Side-chain replacements in a nanobody against an alpha/beta hydrolase

The starting design is a 116-residue nanobody modeled against an alpha/beta hydrolase. The structures and outcomes here are computed, not measured, so read every effect on binding as a prediction. Numbering runs sequentially along each chain, without an antibody numbering scheme.

Target sequence: MDVILVPGFWLDGSSWSDVTPPLVDAGHTVHTPTLRGLESTDADRRQIGLADHVQQIIELVDALDGPIVLVGHSGGGAVVHSVADRRPTRIRRVVYVDSGPQPDGVPVNSSLAGDETGVPLPPWSEFDETDLRDLTDDQLQRFREHAVPTPWGAANDGPRLVDDRRFDVPITIVGTTFTRAEMEQAIAAGVPYFAEVPRIRDVTVVELPTGHWPQFTRPVELGRILVDELAR

Starting nanobody: EVQLVESGGGLVQAGGSLRLFCAASGFTIRNRDFAWLRQAPGKRREWVALIDSNGNALYADSVKDRFTISRDNAKNTVSLQMNSLKPEDTAIYFCARLNRFVLSLWGQGTQVTVSS

Computed backbone of the complex, before any changes:
Amino acid sequence: MDVILVPGFWLDGSSWSDVTPPLVDAGHTVHTPTLRGLESTDADRRQIGLADHVQQIIELVDALDGPIVLVGHSGGGAVVHSVADRRPTRIRRVVYVDSGPQPDGVPVNSSLAGDETGVPLPPWSEFDETDLRDLTDDQLQRFREHAVPTPWGAANDGPRLVDDRRFDVPITIVGTTFTRAEMEQAIAAGVPYFAEVPRIRDVTVVELPTGHWPQFTRPVELGRILVDELAR
Amino acid sequence: EVQLVESGGGLVQAGGSLRLFCAASGFTIRNRDFAWLRQAPGKRREWVALIDSNGNALYADSVKDRFTISRDNAKNTVSLQMNSLKPEDTAIYFCARLNRFVLSLWGQGTQVTVSS
């Protein structure tokens, strides 16, 4: 089966490299695209928005023949949710890795400092301790050395969702910084960041307790979870 | 210690106004999103308003046009102006910090009682 792994902010497709071996071993064709503007620190990212990232993944989906599984980490969740909105009959399942289906018109993350030249990786002191759980000092340093600023529009745009058939696409949410109970409490309270989830017919929640980047802190376990969710 | 403390609750007659405050200590609010939630007797806690780090606000339909959430980064506070109060607004009001998909830090709450 074709599976597309979409990275979150500051990361390119290589961020999945320790996660992909179990998927390849299970016989899947694994795609790890680098989103436009995240190719290098020198890339021009001034005019790139969320819609451009969504279109990039749509073009990859359209080039493939069979059903597709989308996986989105963090900010990549908004991208893959929007692709499922545009190609609902092509997508077998969406897996959100410490992420969720971004609601229509709600900015992906407007709290990050930056400008039209990009949203750089913040100092580690600006992240919650729960985000940084299980990252070693060497991993933090290596992350910062390879991080690329995210396009401003990738963080500050909200998705444009138009096809209610997106709610028929089964989803899996892999919670690393949050539990099922915490997510269910936020949904029950009506917090708008989770507003899409109650409308989705088939929702699976898998807990993998660690920090915000399980591709670095728990790559083998994450890969095995993905194999299991692809087999559903 | 990292904490949020709510104040400004009380008893008010229907049609009146109150302003709630949420003071943060142990961290700066500058790059964080915040929400007000409320819990009426016998009901689940429900979201009321949200403000992002840039000052953009979202409101529950039940309070839209009556409540205004704001932030003061210099004073390290978030506030909720509540106008045209109704008896159904009676609840304990909580301030909470958002971390993407969960409410990561809670205040103790402040009681608002609206009499007819």

All three binder loops touch the target. In CDR1, N31 and R32 meet target E126, R32 pairs with target D128, and D33 hydrogen-bonds to target S111 and Y193. In CDR2, D52, S53 and N54 hydrogen-bond around target S110, while L50 and L58 rest against target P192. Framework W47 lies along the target's A189 to P192 stretch. In CDR3, R97, N99 and R100 engage target D128, D131 and H212, and F101 and V102 reach target F194 and F178.

Each design is built on, and compared with, the best so far, called the incumbent. Replacements always refer to the binder.

Is R32S+D33Y, in CDR1, likely to be harmful to binding?

Result: Yes, likely harmful, so the starting design remains the incumbent. Serine gives up the arginine's salt bridge with target D128 and its hydrogen bond to the E126 backbone. Tyrosine leans on target Y193 but loses the aspartate's hydrogen bonds to S111 and Y193. Either change could account for the decline.

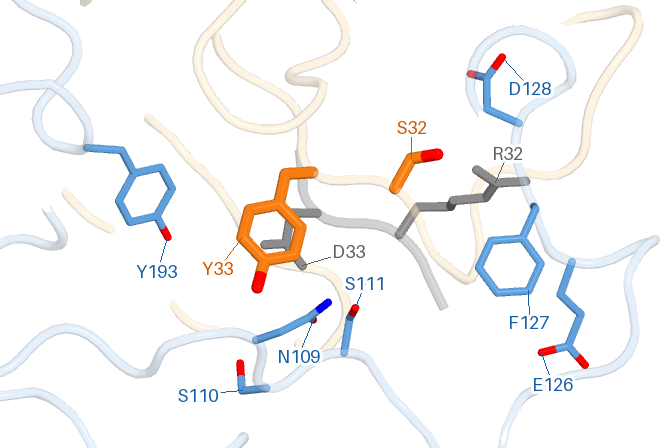
R32S+D33Y near target S111, E126, D128 and Y193, with old side chains in gray, new ones in orange and target residues in blue. In every panel, a dashed line is a polar contact in that particular model; a bond that most other predictions lack is treated as absent in the text.

Is there any binding benefit from R32H?

Result: No predicted benefit and no harm, and the incumbent stays. Histidine only grazes target D128, losing both the salt bridge and the hydrogen bond to E126, while binder V102 gains contact with target M183. The arginine's polar contacts appear dispensable here.

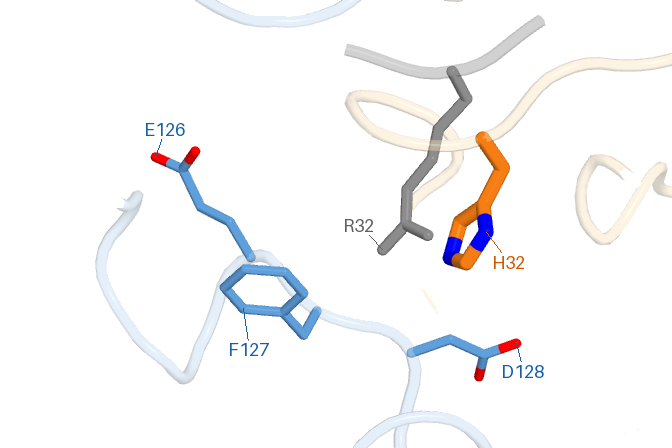
R32H beside target E126, F127 and D128.

Does L50F, in CDR2, disrupt the binder's association with the target?

Result: Yes, predicted association is severely disrupted, and the design is dropped. Leucine sits against both target P192 and Y193, whereas phenylalanine keeps only Y193. Binder W47 also loses contact with target V191. The rigid ring may fit poorly in a space that suits a branched aliphatic side chain.

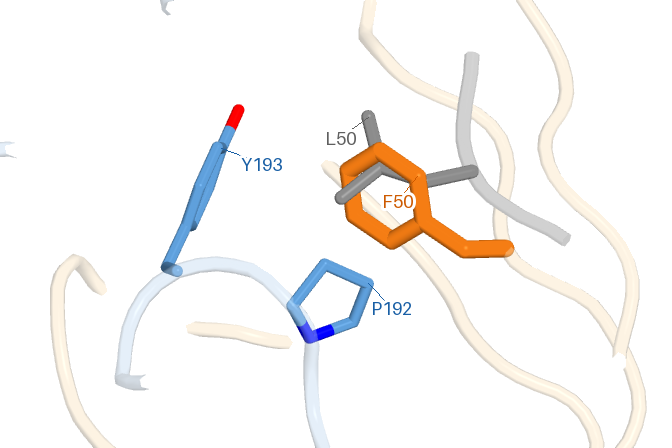
L50F beside target P192 and Y193.

Is binding lower or higher after N54S, in CDR2?

Result: Neither; predicted binding is essentially the same, and N54 stays. Serine preserves the hydrogen bond to the backbone of target S110, so either small polar residue seems to serve. Among other shifts, binder N56 gains a hydrogen bond to S110, while D33 loses its bond to target S111 and R97 its salt bridge with target D128.

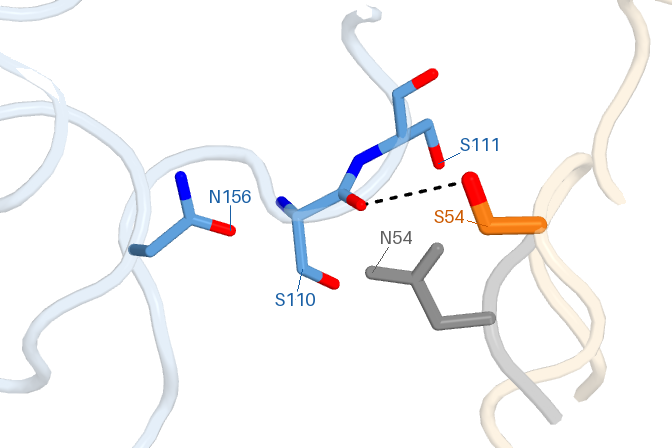
N54S with target S110, S111 and N156.

Does L98A, in CDR3, tend to improve or spoil binding?

Result: It tends to spoil predicted binding, so L98 stays. Leucine brushes target V191 and Y193, and alanine makes no lasting contact. Nearby, binder R100 loses its salt bridge with target D131 and its hold on H212. A longer side chain at 98 may help keep the loop in position.

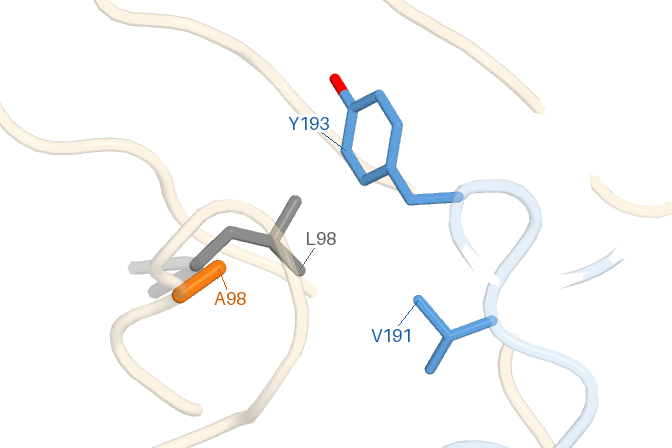
L98A near target V191 and Y193.

Is V102P, in CDR3, likely to be harmful to binding?

Result: No, likely neutral, and the incumbent is unchanged. Valine touches target F178 and E182, and proline retains F178. Binder F101 meanwhile picks up target M183 and V197. The loop seems to accept proline's constrained backbone, with a compact nonpolar group still facing the aromatic ring.

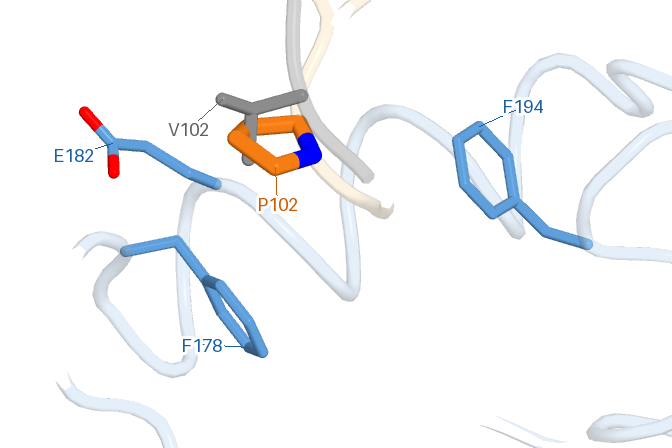
V102P with target F178, E182 and F194.

Is there any binding benefit from S53E+L58Y, in CDR2?

Result: None. The pair is a large predicted liability and is discarded. Like serine, glutamate hydrogen-bonds to target S110 and S111, though binder D33 loses its bond to S111. Tyrosine makes only glancing contact with target P192, where leucine fits closely. Both side chains grow, and this design alone cannot divide the blame.

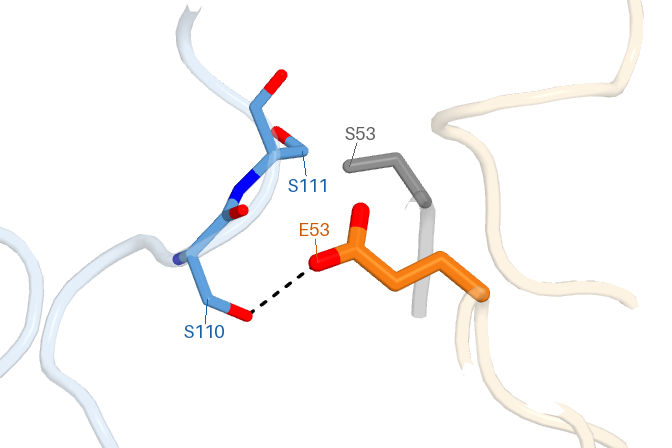
S53E beside target S110 and S111.

Does N99E, in CDR3, disrupt association with the target?

Result: No, modeled association is essentially unaffected, and N99 stays. Asparagine hydrogen-bonds to target D128 and D131. Glutamate loses both bonds and brings a negative charge close to D128. That would ordinarily be unfavorable, and the contacts do not explain the tolerance.

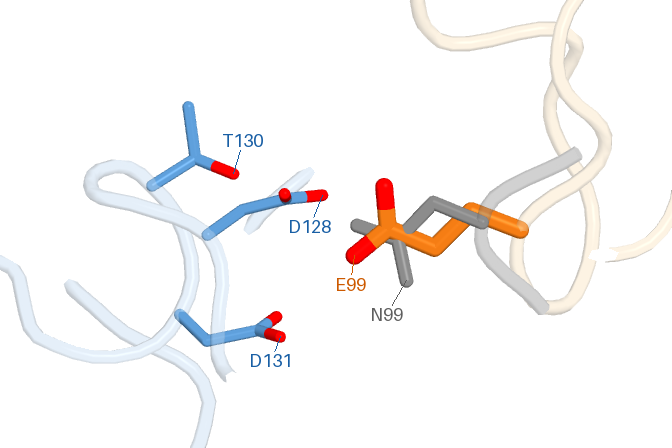
N99E near target D128, T130 and D131.

Is binding lower or higher after L50S+V102S?

Result: Lower, by prediction, so the incumbent holds. Serine at 50 loses the leucine's contacts with target P192 and Y193. Serine at 102 keeps target F178 but not E182. Since V102P tolerates that same loss, position 50 is the likelier cause, though neither serine is tested alone.

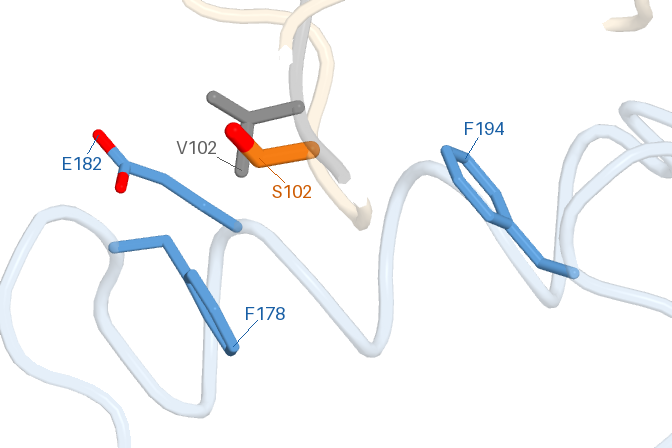
V102S with target F178, E182 and F194.

Does S53E by itself tend to improve or spoil binding?

Result: It tends to spoil modeled binding and is not kept. Here glutamate still touches target S111 but loses the serine's hydrogen bonds to S110 and S111, and binder D33 again loses its bond to S111. A long acidic side chain may fit badly against this loop. The decline is smaller than with S53E+L58Y, suggesting that L58Y adds its own cost in that pair.

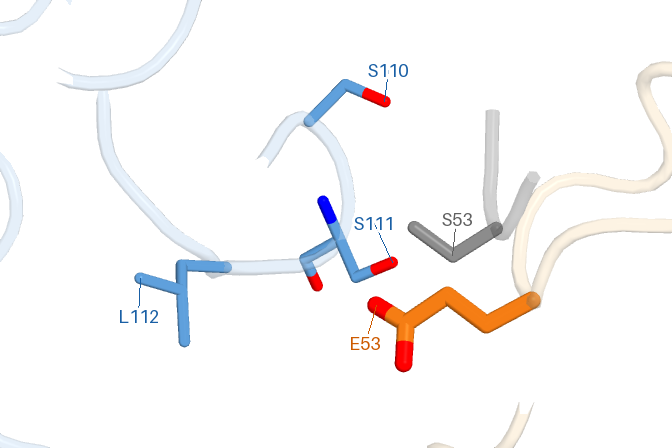
S53E with target S110, S111 and L112.

Is L98E likely to be harmful to binding?

Result: No, likely neutral, and the incumbent stays. Glutamate keeps the faint contact with target V191 but loses Y193, as does binder L50. Unlike alanine, it leaves the contacts of binder R100 intact, which fits the idea that side-chain length helps support CDR3.

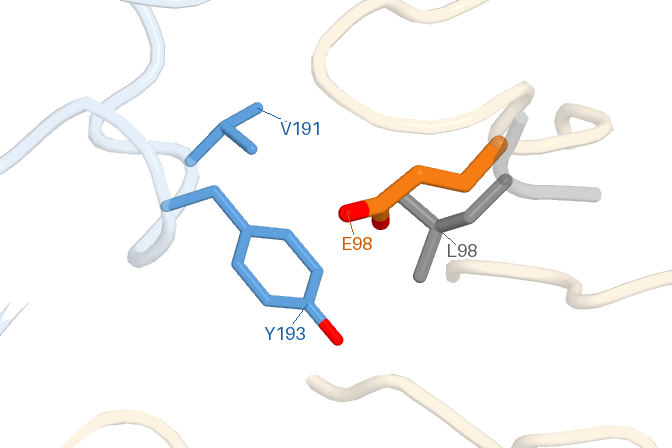
L98E near target V191 and Y193.

Is there any binding benefit from L98M?

Result: Yes, a predicted benefit, and this design becomes the incumbent. Methionine settles against target Y193, which leucine only skims. Its flexible, nonpolar chain plausibly reaches the ring better than leucine, alanine or glutamate does. Binder N54 gains contact with target S111 and N56 bonds to S110. The gain comes despite D33 and S53 loosening from S111 and R97 losing its salt bridge with target D128.

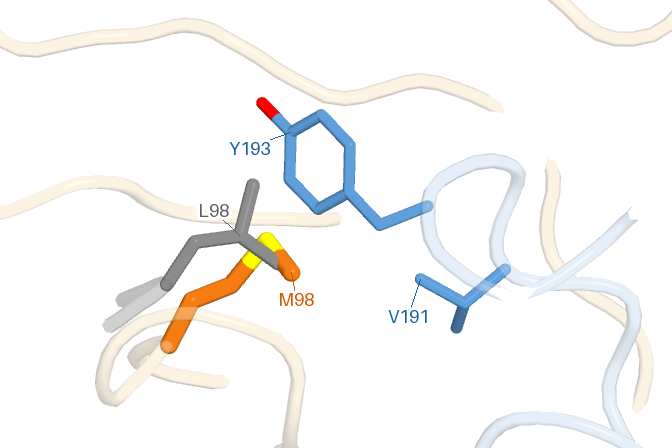
L98M beside target V191 and Y193.

With M98 in place, does S53G+R100E disrupt association with the target?

Result: Yes, association is predicted to suffer, and the L98M design remains the incumbent. Arginine at 100 forms salt bridges with target D98 and D131 and hydrogen-bonds to H212, whereas glutamate makes only marginal contacts there. Glycine adds a backbone hydrogen bond to target S111, which serine by now scarcely reaches. Reversing the charge in an acidic site is the more plausible cause, but it is not isolated.

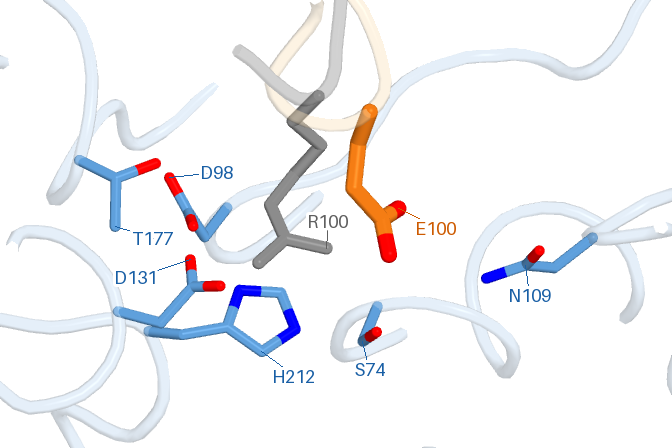
R100E among target S74, D98, N109, D131, T177 and H212.

Is binding lower or higher after D33N, in CDR1?

Result: Higher, by prediction, making D33N+L98M the incumbent. In the L98M design the aspartate only skims target S111 and Y193, and asparagine retains just the light touch on S111. Binder S53 gains a hydrogen bond to the S111 backbone. Removing a poorly paired charge while keeping a similar shape may explain the improvement.

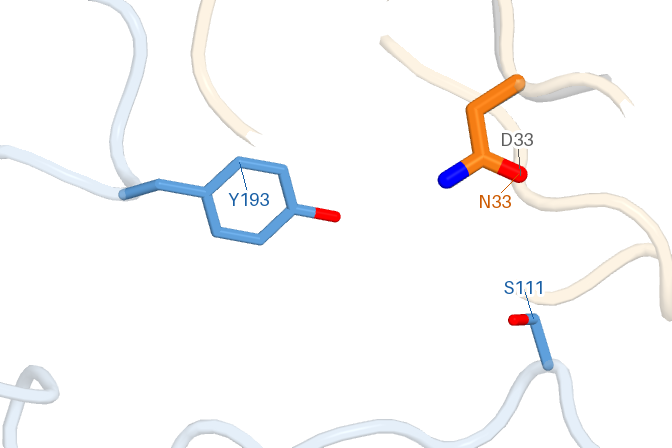
D33N near target S111 and Y193.

Does N31F+S53A tend to improve or spoil binding?

Result: It tends to improve predicted binding, and both replacements join the incumbent. Phenylalanine lies against target E126 as asparagine does, perhaps covering more of its nonpolar stem. Alanine gives up the hydrogen bond to the target S111 backbone and keeps only slight contact. The contacts do not clearly explain the gain, and neither replacement can be credited alone.

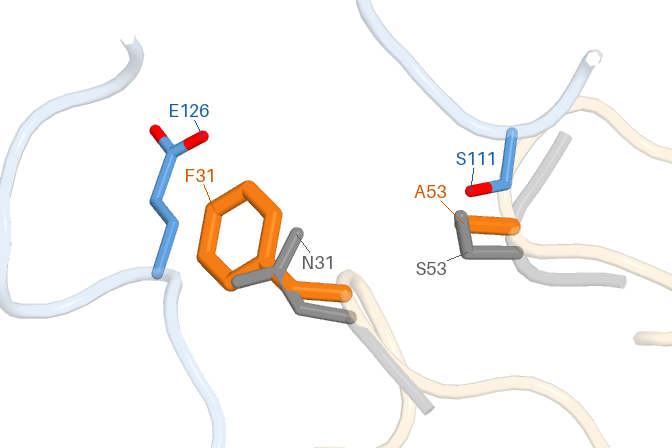
N31F+S53A with target E126 and S111.

Is F101Y, in CDR3, likely to be harmful to binding?

Result: No, likely neutral, so F101 stays. Both rings nestle among target S99, F178, Y193 and F194. The added hydroxyl gains no hydrogen bond to the target, suggesting that the aromatic ring supplies what this site uses.

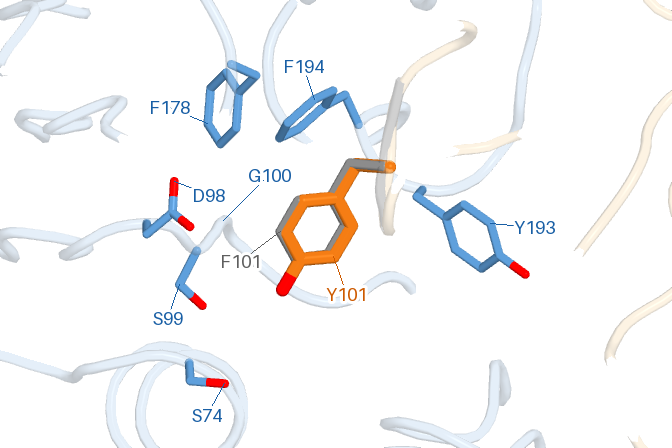
F101Y among target S99, F178, Y193 and F194.

The best design overall carries N31F+D33N+S53A+L98M. It is predicted to bind far better than the start, and its interface is modeled with confidence.

Final nanobody: EVQLVESGGGLVQAGGSLRLFCAASGFTIRFRNFAWLRQAPGKRREWVALIDANGNALYADSVKDRFTISRDNAKNTVSLQMNSLKPEDTAIYFCARMNRFVLSLWGQGTQVTVSS

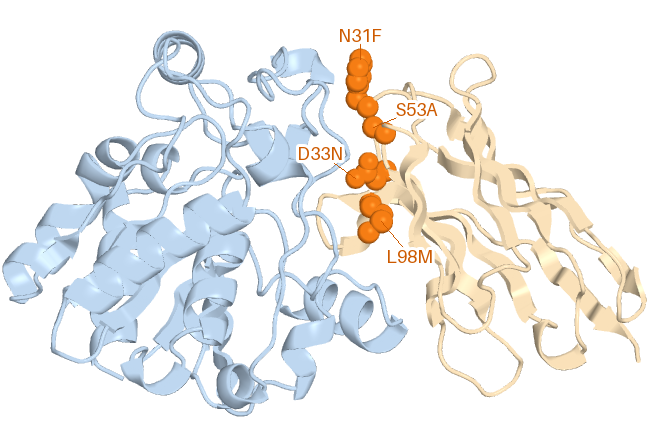
The whole final complex, with the target in pale blue, the binder in pale orange and side chains that differ from the start as orange spheres.

For this target, the predictions favor close nonpolar contact around its P192, Y193, F178 and F194. On the binder, that means leucine at 50, methionine at 98, an aromatic ring at 101 and a compact residue such as valine or proline at 102. W47, never varied, lies along the same surface.

Among polar contacts, the predictions favor keeping binder R100 against target D131 and H212, although it is changed only in a pair. Binder D52, N54 and N56 supply hydrogen bonds around target S110, with serine also accepted at 54. Neutral asparagine is preferred to aspartate at 33 once M98 is present, and F31 with A53 is favored as a combination. Positions 32 and 99 tolerate losing their polar contacts in the starting design.

The predictions argue against phenylalanine at 50, alanine at 98 and glutamate at 53. Serine at 50, tyrosine at 33 or 58 and glutamate at 100 also merit caution, though the evidence against each comes only from paired replacements.